# Fitting a helical minibinder to an AtuA-like ferredoxin-fold domain

An exposed β-sheet poses a mixed chemical problem: a binder must cover its hydrophobic side chains without depriving neighbouring polar groups of partners. The target here, an AtuA-like ferredoxin-fold domain-containing protein, presented such a sheet, bordered by loops, to a 68-residue helical minibinder.

Target sequence: MGATLRVADIAHGRSGDKGDICNVGIVAYDRAGYELLCRELTEEKVAAHFGDLVRGAVTRYELPGIISLNFVLTGALDGGGTQSLRSDHLGKTMYAWLLRMELPDDPGVTRYPSGPEAEVRA

Starting binder: QISVEEIEKMLEKGGFIGIFEYVKETGDIEEVAKILVEIAKDEFVEDFKEEFFEILKDFFKEYLLENQ

Predicted starting complex, target first:
Amino acid sequence: MGATLRVADIAHGRSGDKGDICNVGIVAYDRAGYELLCRELTEEKVAAHFGDLVRGAVTRYELPGIISLNFVLTGALDGGGTQSLRSDHLGKTMYAWLLRMELPDDPGVTRYPSGPEAEVRA
Amino acid sequence: QISVEEIEKMLEKGGFIGIFEYVKETGDIEEVAKILVEIAKDEFVEDFKEEFFEILKDFFKEYLLENQ
Repeated sequence: MGATLRVADIAHGRSGDKGDICNVGIVAYDRAGYELLCRELTEEKVAAHFGDLVRGAVTRYELPGIISLNFVLTGALDGGGTQSLRSDHLGKTMYAWLLRMELPDDPGVTRYPSGPEAEVRA
Repeated sequence: QISVEEIEKMLEKGGFIGIFEYVKETGDIEEVAKILVEIAKDEFVEDFKEEFFEILKDFFKEYLLENQ
């Protein structure tokens, strides 16, 4: 068994916040990866993964036409163990934290561990 | 100008990898992000469409910075 499969191996993400709501956009690199994400990145699993970083709800919106997911997080402005977290730390933590989630190994997906780096494409 | 149909074909053939390659070659971040939003227009909750559009643009900006 090679390296553990993570969301970052099959998707990229960015996030932005507006008030106390954070949007985490996850864009799958291909359709097979998107299908795996839909099966595995449930609201419950994502909420458990974020833990105390999200005091409110995790709501998943599916964008199948562009093989993407949008996770809307409420109450996402409190830091875990510190009260001094800044907005830019939260933004970086949210999408980057989601990208670190582990997924079940799936021989049907293509891994892109460098993301959309030059080494992956022609 | 690249069309919605051409972007849809890229998505079917190679997913986002092909789209990233197109943006790298052309620098057309805003146009490609607009087309992607148009493709998914009936899938968005309207309140979050604009935020996702900005997320897509940040995607492509980061990709170009990392691949120059």

All structures and binding effects described here were model predictions, and experiments might show otherwise.

In the starting model, binder residues Leu11, Phe16, Leu36, Ile39 and Ala40 gathered around the target loop bearing Ile66 and Ile67. The binder's fourth helix laid Phe52, Ile55 and Phe59 across the sheet, with Phe48 in the preceding loop. At each step, a script made changes to the best design so far. Below, residues belong to the binder unless assigned to the target.

## The rim and the isoleucine loop

For Glu43Asp with Glu66Ala, in step 1, predicted binding held steady. The shorter aspartate in helix 3 still touched target Leu63 but lost target Pro64 and a hydrogen bond to the backbone of target Gly65. Ala66 gave up only a glancing contact. The hydrogen bond therefore seemed dispensable, and the starting design was retained.

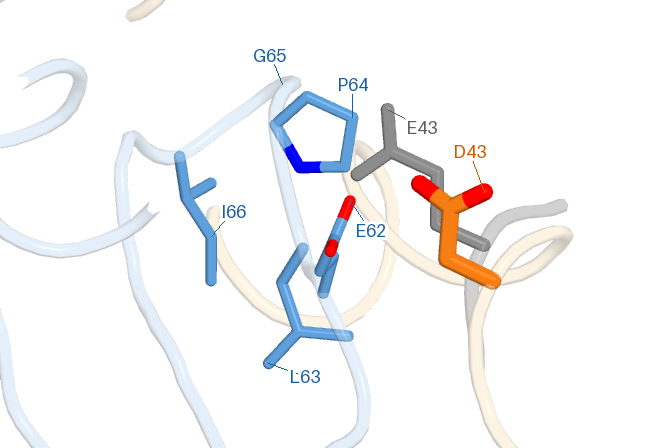
Glu43Asp beside target Leu63, Pro64 and Gly65, with the old side chain gray, the new one orange and target residues blue. The close-ups each come from a single predicted structure, whose polar contacts are dashed; the text counts only contacts that most of the models share.

Step 2 introduced Phe16Leu and Ala40Gly, and the variant was predicted to bind more loosely. Leu16, in helix 2, preserved the backbone hydrogen bond with target Tyr29 but no longer reached target Ile66 and Ile67. Gly40 only grazed target Ile66, where alanine had rested. Thinner hydrophobic cover of this loop was a plausible cause, and both changes were discarded.

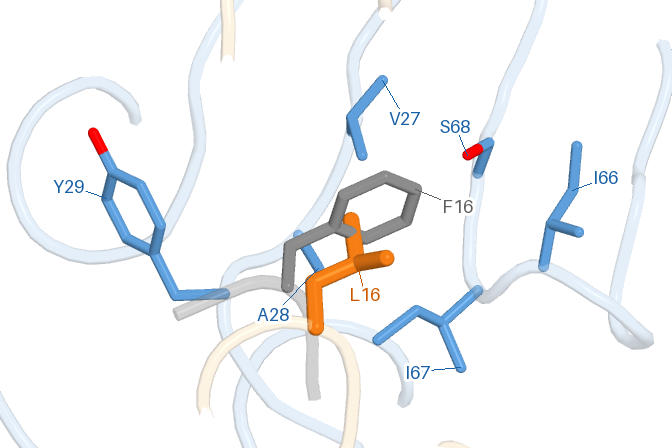
Phe16Leu among target Val27, Tyr29, Ile66 and Ile67.

With Lys24Tyr and Glu62Arg, in step 3, the modelled grip was about the same. Tyr24 removed a positive charge near target Arg121 but found no stable contact. Arg62 reached target His12 while bringing a like charge close to target Arg14. One repulsion may have replaced another, and neither change was kept.

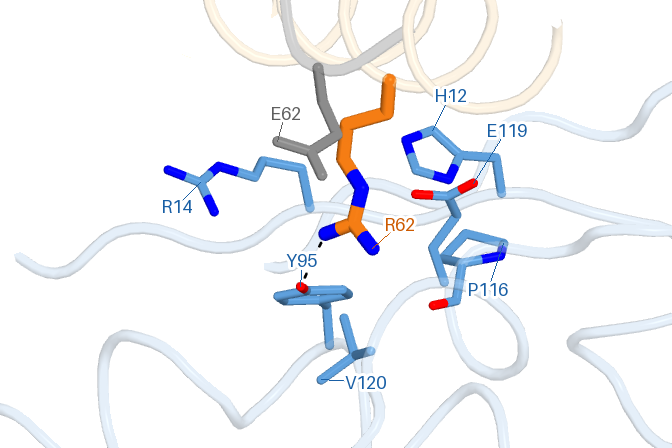
Glu62Arg near target His12 and Arg14.

## The sheet beneath helix 4

For Ala40Arg with Glu51Leu, in step 4, computed binding was lower. Leu51 exchanged a salt bridge with target Lys18 for packing against target Ser15 and Asn23, while the bulky Arg40 touched target Leu63 as well as Ile66. The binder shifted its position on the target. Either crowding or the lost charge pair could have been responsible, and both changes were dropped.

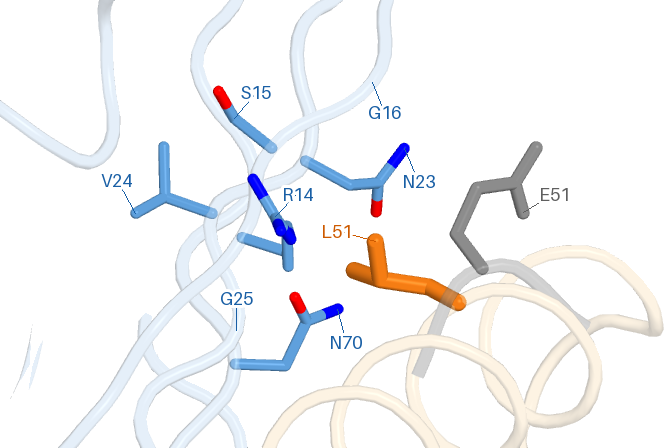
Glu51Leu near target Ser15 and Asn23, with the old binder laid onto the new pose.

Step 5 combined Phe16Met and Ile55Leu, giving a variant expected to bind much like the best design so far. Methionine, long and flexible, retained all the phenylalanine's partners. Leu55 stayed against target Ser15 and Arg14 but withdrew from target Asn23 and Gly25, suggesting that those contacts had contributed little. The starting design remained in place.

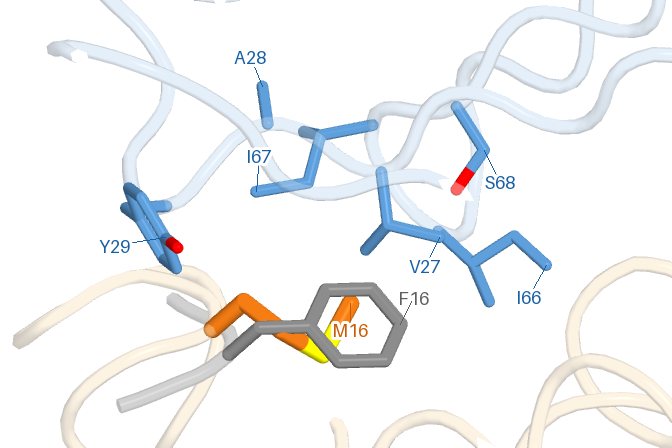
Phe16Met beside target Val27, Tyr29, Ile66 and Ile67.

With Ile55His and Glu62Asp, in step 6, the binder was predicted to grip far better. His55 left target Ser15 and Asn23, lay against target Gly13, Arg14, Gly25 and Val27, and hydrogen-bonded to target His12. Where Glu62 had merely brushed target Arg14, Asp62 formed a salt bridge with it and also hydrogen-bonded to target His12. Elsewhere, Asp47 gained a backbone hydrogen bond with target Lys18.

Glycines leave a strand's backbone exposed, which probably suited a flat, polar ring, while the shorter acid apparently placed its charge well. The two contributions could not be separated here, and both changes were carried forward.

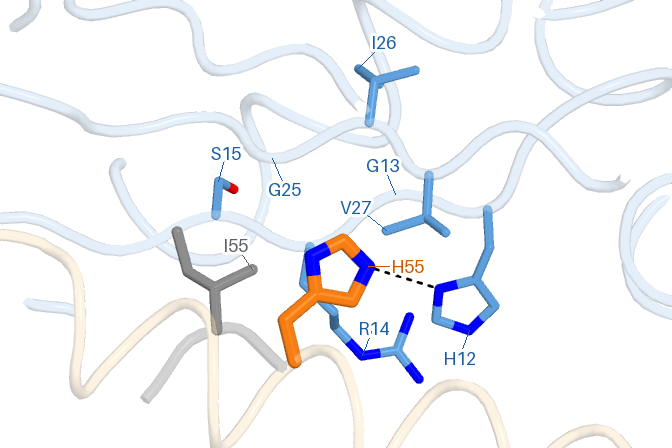
Ile55His over target His12, Gly13, Arg14, Gly25 and Val27.

## The hydrophobic patches and their supports

For Phe16Met with Ile35Ala, in step 7, predicted binding fell. Met16 again preserved the local contacts, and position 35 had no stable target contact in either form. Yet His55 lost its hold on target His12, and the bond between Asp47 and target Lys18 disappeared. Shrinking Ile35 may have disturbed the binder's own packing, although the contacts did not establish this. The pair was rejected.

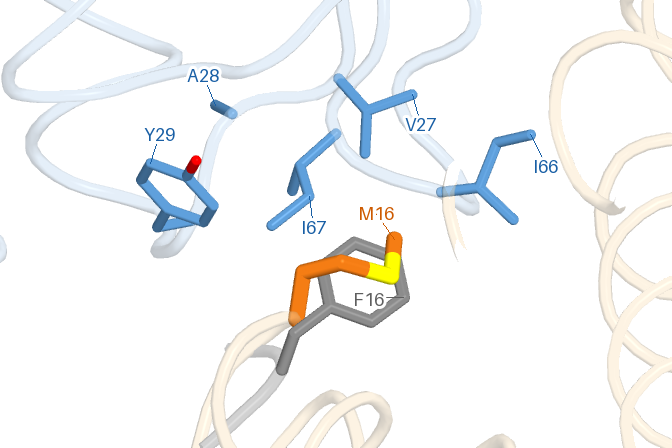
Phe16Met with target Val27, Ala28, Tyr29 and Ile67.

Step 8 brought Leu11Ile and Phe59Met, and the model indicated looser binding. Ile11, in helix 1, still touched target Ile66 and Ile67. Met59 left target Tyr29 and spread onto target Gly13, Arg14 and Gly25, the surface used by His55, which lost its hydrogen bond. The flexible chain may have intruded on its neighbour. Neither change was retained.

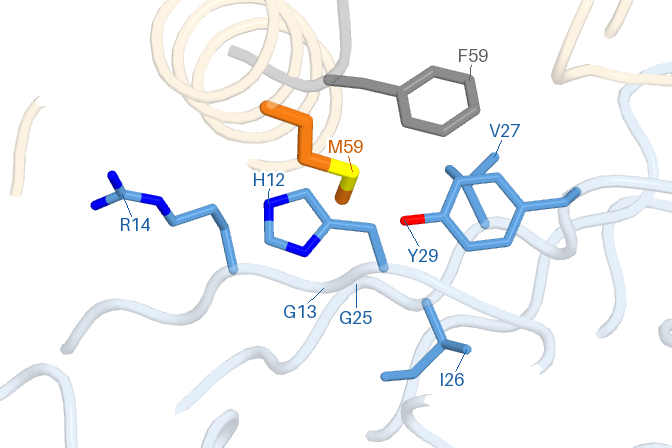
Phe59Met among target His12, Gly13, Arg14, Val27 and Tyr29.

With Phe48His and Glu66Gln, in step 9, the computed grip was far worse. Phe48 had covered target Lys18, Asn23 and Val72, whereas the more polar histidine made no lasting contact, and His55 also parted from target His12. Gln66 gained a hydrogen bond to the backbone of target Pro116, apparently too little to offset the lost packing. The variant was set aside.

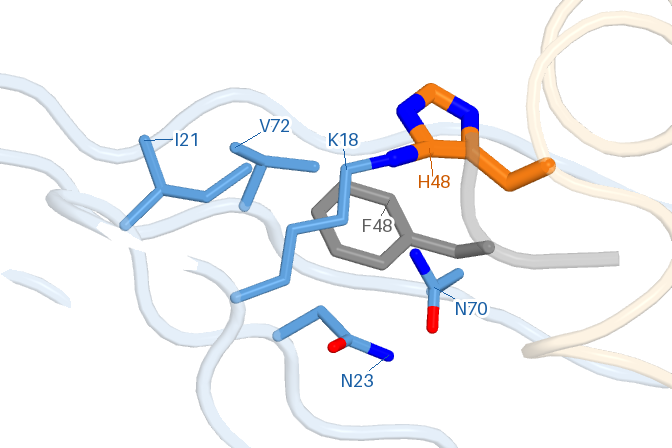
Phe48His near target Lys18, Asn23 and Val72.

For Leu11Gln with Leu56Arg, in step 10, predicted binding was far lower, and the pair was discarded. Leu11 had rested against target Ile66 and Ile67, and Leu56 had lightly touched target Val27 and Ile66. The variant could not be placed reliably, so its contacts were unknown. An amide and a charge may have been costly to bury in these nonpolar surroundings.

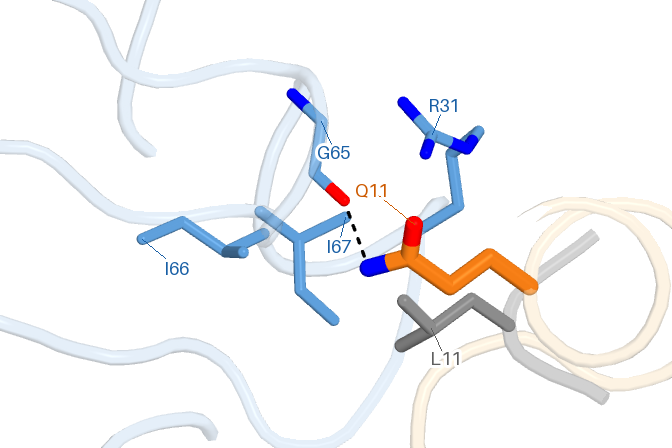
Leu11Gln with target Gly65, Ile66 and Ile67.

Step 11 paired Ile39His with Phe48Glu, and the binder was expected to bind far more loosely. His39 hydrogen-bonded to the backbone of target Gly65 but lost target Ile66. Glu48 bonded to target Asn70 but abandoned the phenylalanine's partners, and His55 again lost target His12. New hydrogen bonds seemed a poor exchange for hydrophobic burial, and neither change survived.

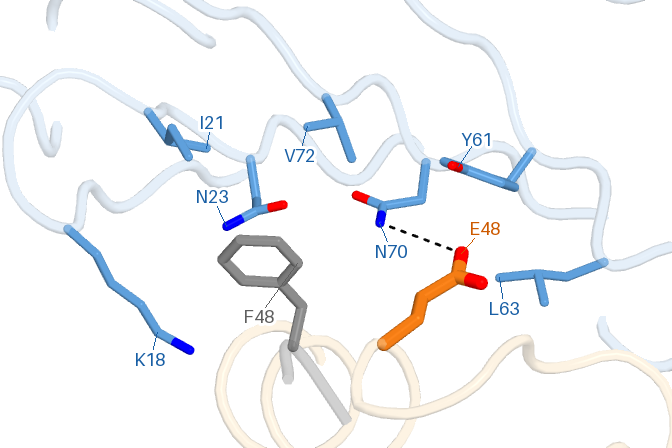
Phe48Glu near target Lys18, Asn23, Asn70 and Val72.

With Leu11Phe and Phe59Asn, in step 12, the modelled grip weakened greatly. Phe11 kept the leucine's partners. Asn59 hydrogen-bonded to target His12 and the backbone of target Gly13, but no longer covered target Val27 and Tyr29. Meanwhile Phe52 lost target Val27, and Ile39 lost target Gly65. Lost aromatic packing, added bulk at position 11, or both could explain the result, and the pair was dropped.

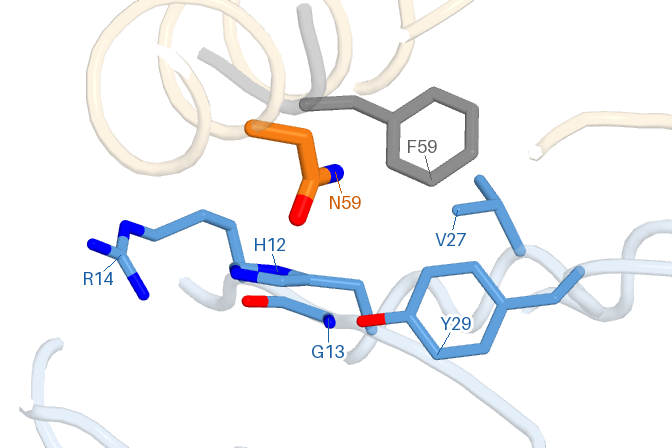
Phe59Asn beside target His12, Gly13, Val27 and Tyr29.

For Leu11Phe with Glu43Gln, in step 13, computed binding was again far lower. Gln43 reproduced the glutamate's contacts without its charge. Phe11 extended to target Gly65, while Ile39 lost both target Gly65 and Ile66. The recurrence suggested that the larger ring displaced Ile39, although Leu11Phe was never tested alone. Both changes were rejected.

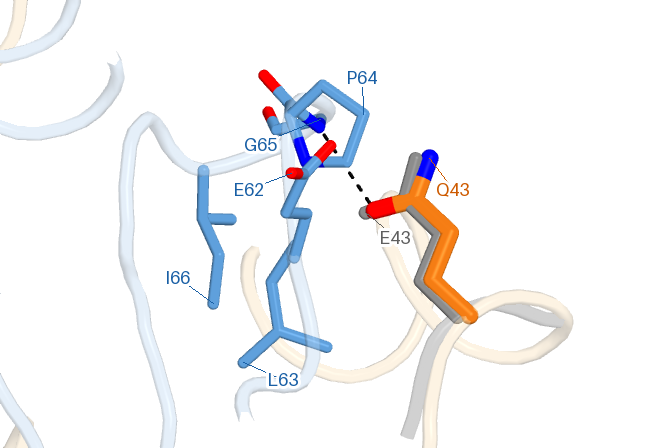
Glu43Gln alongside target Leu63, Pro64 and Gly65.

## The polar strands and the margins of the sheet

Step 14 introduced Phe44Leu and His55Leu, and the variant was predicted to bind far more loosely. Leu44, in the loop before helix 4, kept target Leu63 but lost target Ile66. Leu55 touched only target Arg14 and Gly25, and its side chain could not hydrogen-bond to target His12. This was consistent with a preference for the polar ring at position 55. The step 6 design stood.

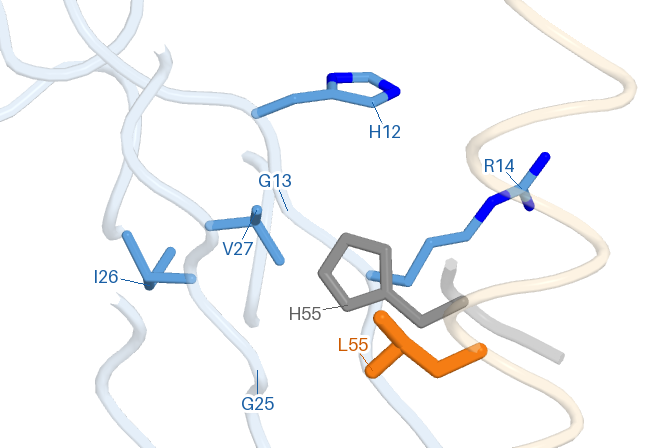
His55Leu over target His12, Arg14 and Gly25.

With Glu51Lys and Glu66Ser, in step 15, the binder's predicted grip was worse. Glu51 had been hydrogen-bonded to target Asn23, whereas lysine only skimmed target Asp17. Ser66 lost faint contacts at the rim. Phe48 moved from target Asn23 and Val72 toward target Tyr61, Leu63 and Asn70, so the charge reversal may have unsettled the binder's loop. Neither change was adopted.

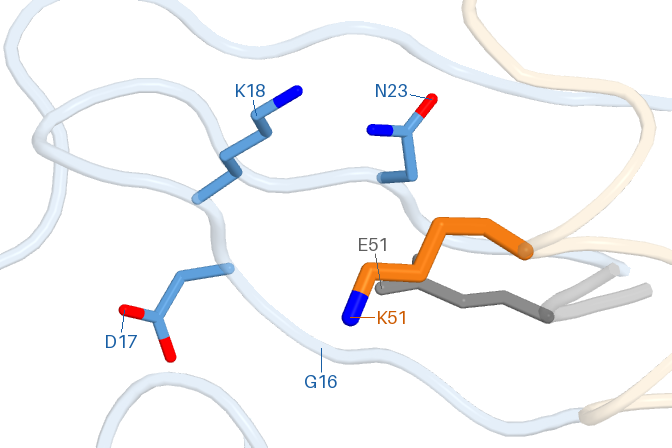
Glu51Lys near target Asp17, Lys18 and Asn23.

For Ile17Tyr with Phe44Leu, in step 16, predicted binding was higher, and both changes were carried forward. In helix 2, Ile17 had touched target Tyr112. Tyrosine instead lay against target Tyr29, while Tyr63 took up target Tyr112. Leu44 again kept only target Leu63, which Phe52 now also reached, and Glu43 lost its hydrogen bond.

The new aromatic contacts may have supplied the gain. Because Leu44 was tolerated here, His55Leu became the likelier cause of the decline in step 14.

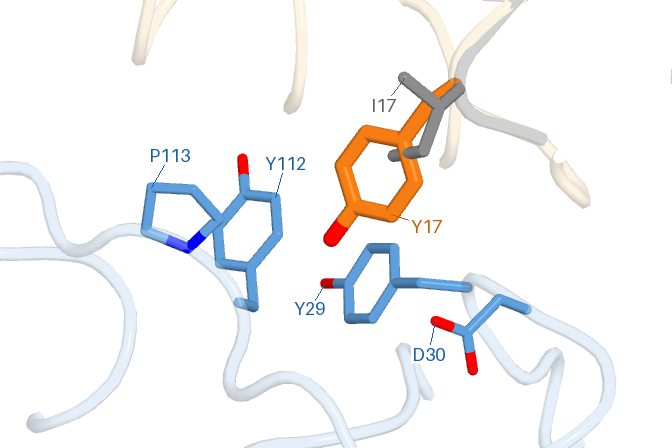
Ile17Tyr near target Tyr29 and Tyr112.

## The centre of the sheet and the binder's loop

Step 17 combined Glu43Thr and Phe52His, and the model indicated far looser binding, with no dependable placement on the target. Glu43 had by then been marginal to the interface, whereas Phe52 had sat among target Val27, Leu63 and Ile66. A polar ring in that hydrophobic cluster was the more plausible cause, though no new contacts could confirm it. The pair was discarded.

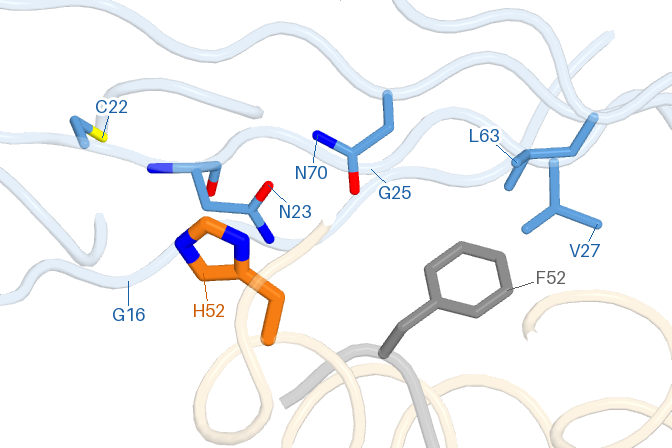
Phe52His near target Val27 and Leu63, with the variant laid onto the earlier design's pose.

With Val45Gly and Phe48Asn, in step 18, the computed grip was far worse. Gly45 lost the valine's contact with target Tyr61 and may have made the loop more flexible. Phe48 had packed against target Lys18, Ile21, Asn23 and Val72, but the small amide made only glancing contacts. Glu51 also lost a hydrogen bond to the backbone of target Gly16. Both changes removed nonpolar surface, and neither was kept.

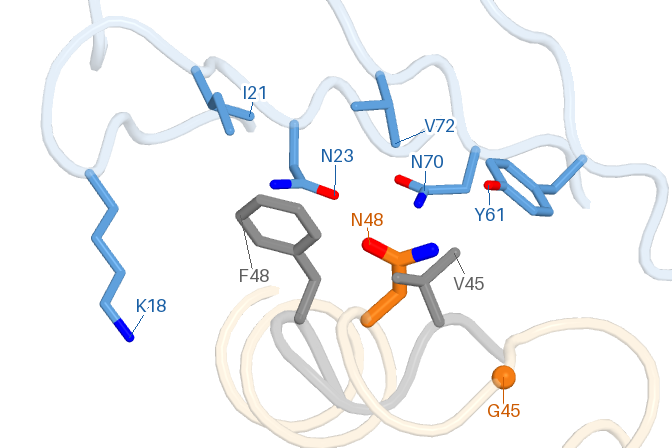
Phe48Asn and Val45Gly near target Ile21, Asn23, Tyr61 and Val72.

## The interface as a whole

The best design overall came from step 16. It carried Ile17Tyr, Phe44Leu, Ile55His and Glu62Asp, had a confidently modelled interface, and was predicted to bind far better than the starting design.

Final binder: QISVEEIEKMLEKGGFYGIFEYVKETGDIEEVAKILVEIAKDELVEDFKEEFFEHLKDFFKDYLLENQ

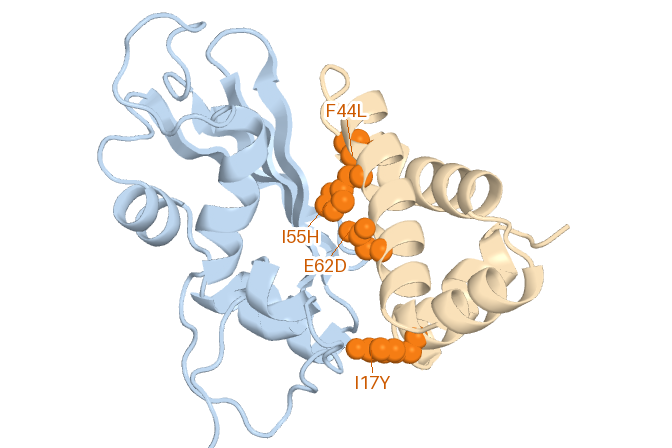
The final complex, with the target pale blue, the binder pale orange and side chains that differ from the start shown as orange spheres.

The predictions favored a hydrophobic framework beside a closely matched polar patch. The framework comprised Phe48 near target Val72, Phe52 among target Val27, Leu63 and Ile66, and Phe59 beside target Tyr29. Around the target's isoleucine loop, the favored arrangement was aliphatic Leu11 and Ile39, a small Ala40, and a long nonpolar side chain at position 16. Tyr17 and Leu44 were favored as a pair. At target His12 and Arg14, the preferred partners were a hydrogen-bonding ring at position 55 together with a short acid at position 62.

Variants fared poorly in the models when they put polar residues at positions 48, 52 or 59, enlarged Leu11, removed the acid at position 51, or altered nonpolar residues just behind the interface, such as Ile35 and Leu56. Since changes came in pairs, these assignments remained inferences. Rim positions 24, 43 and 66 tolerated some substitutions. Overall, the predictions favored adding hydrogen bonds where the target offered polar partners, provided that the phenylalanines covering the sheet stayed in place.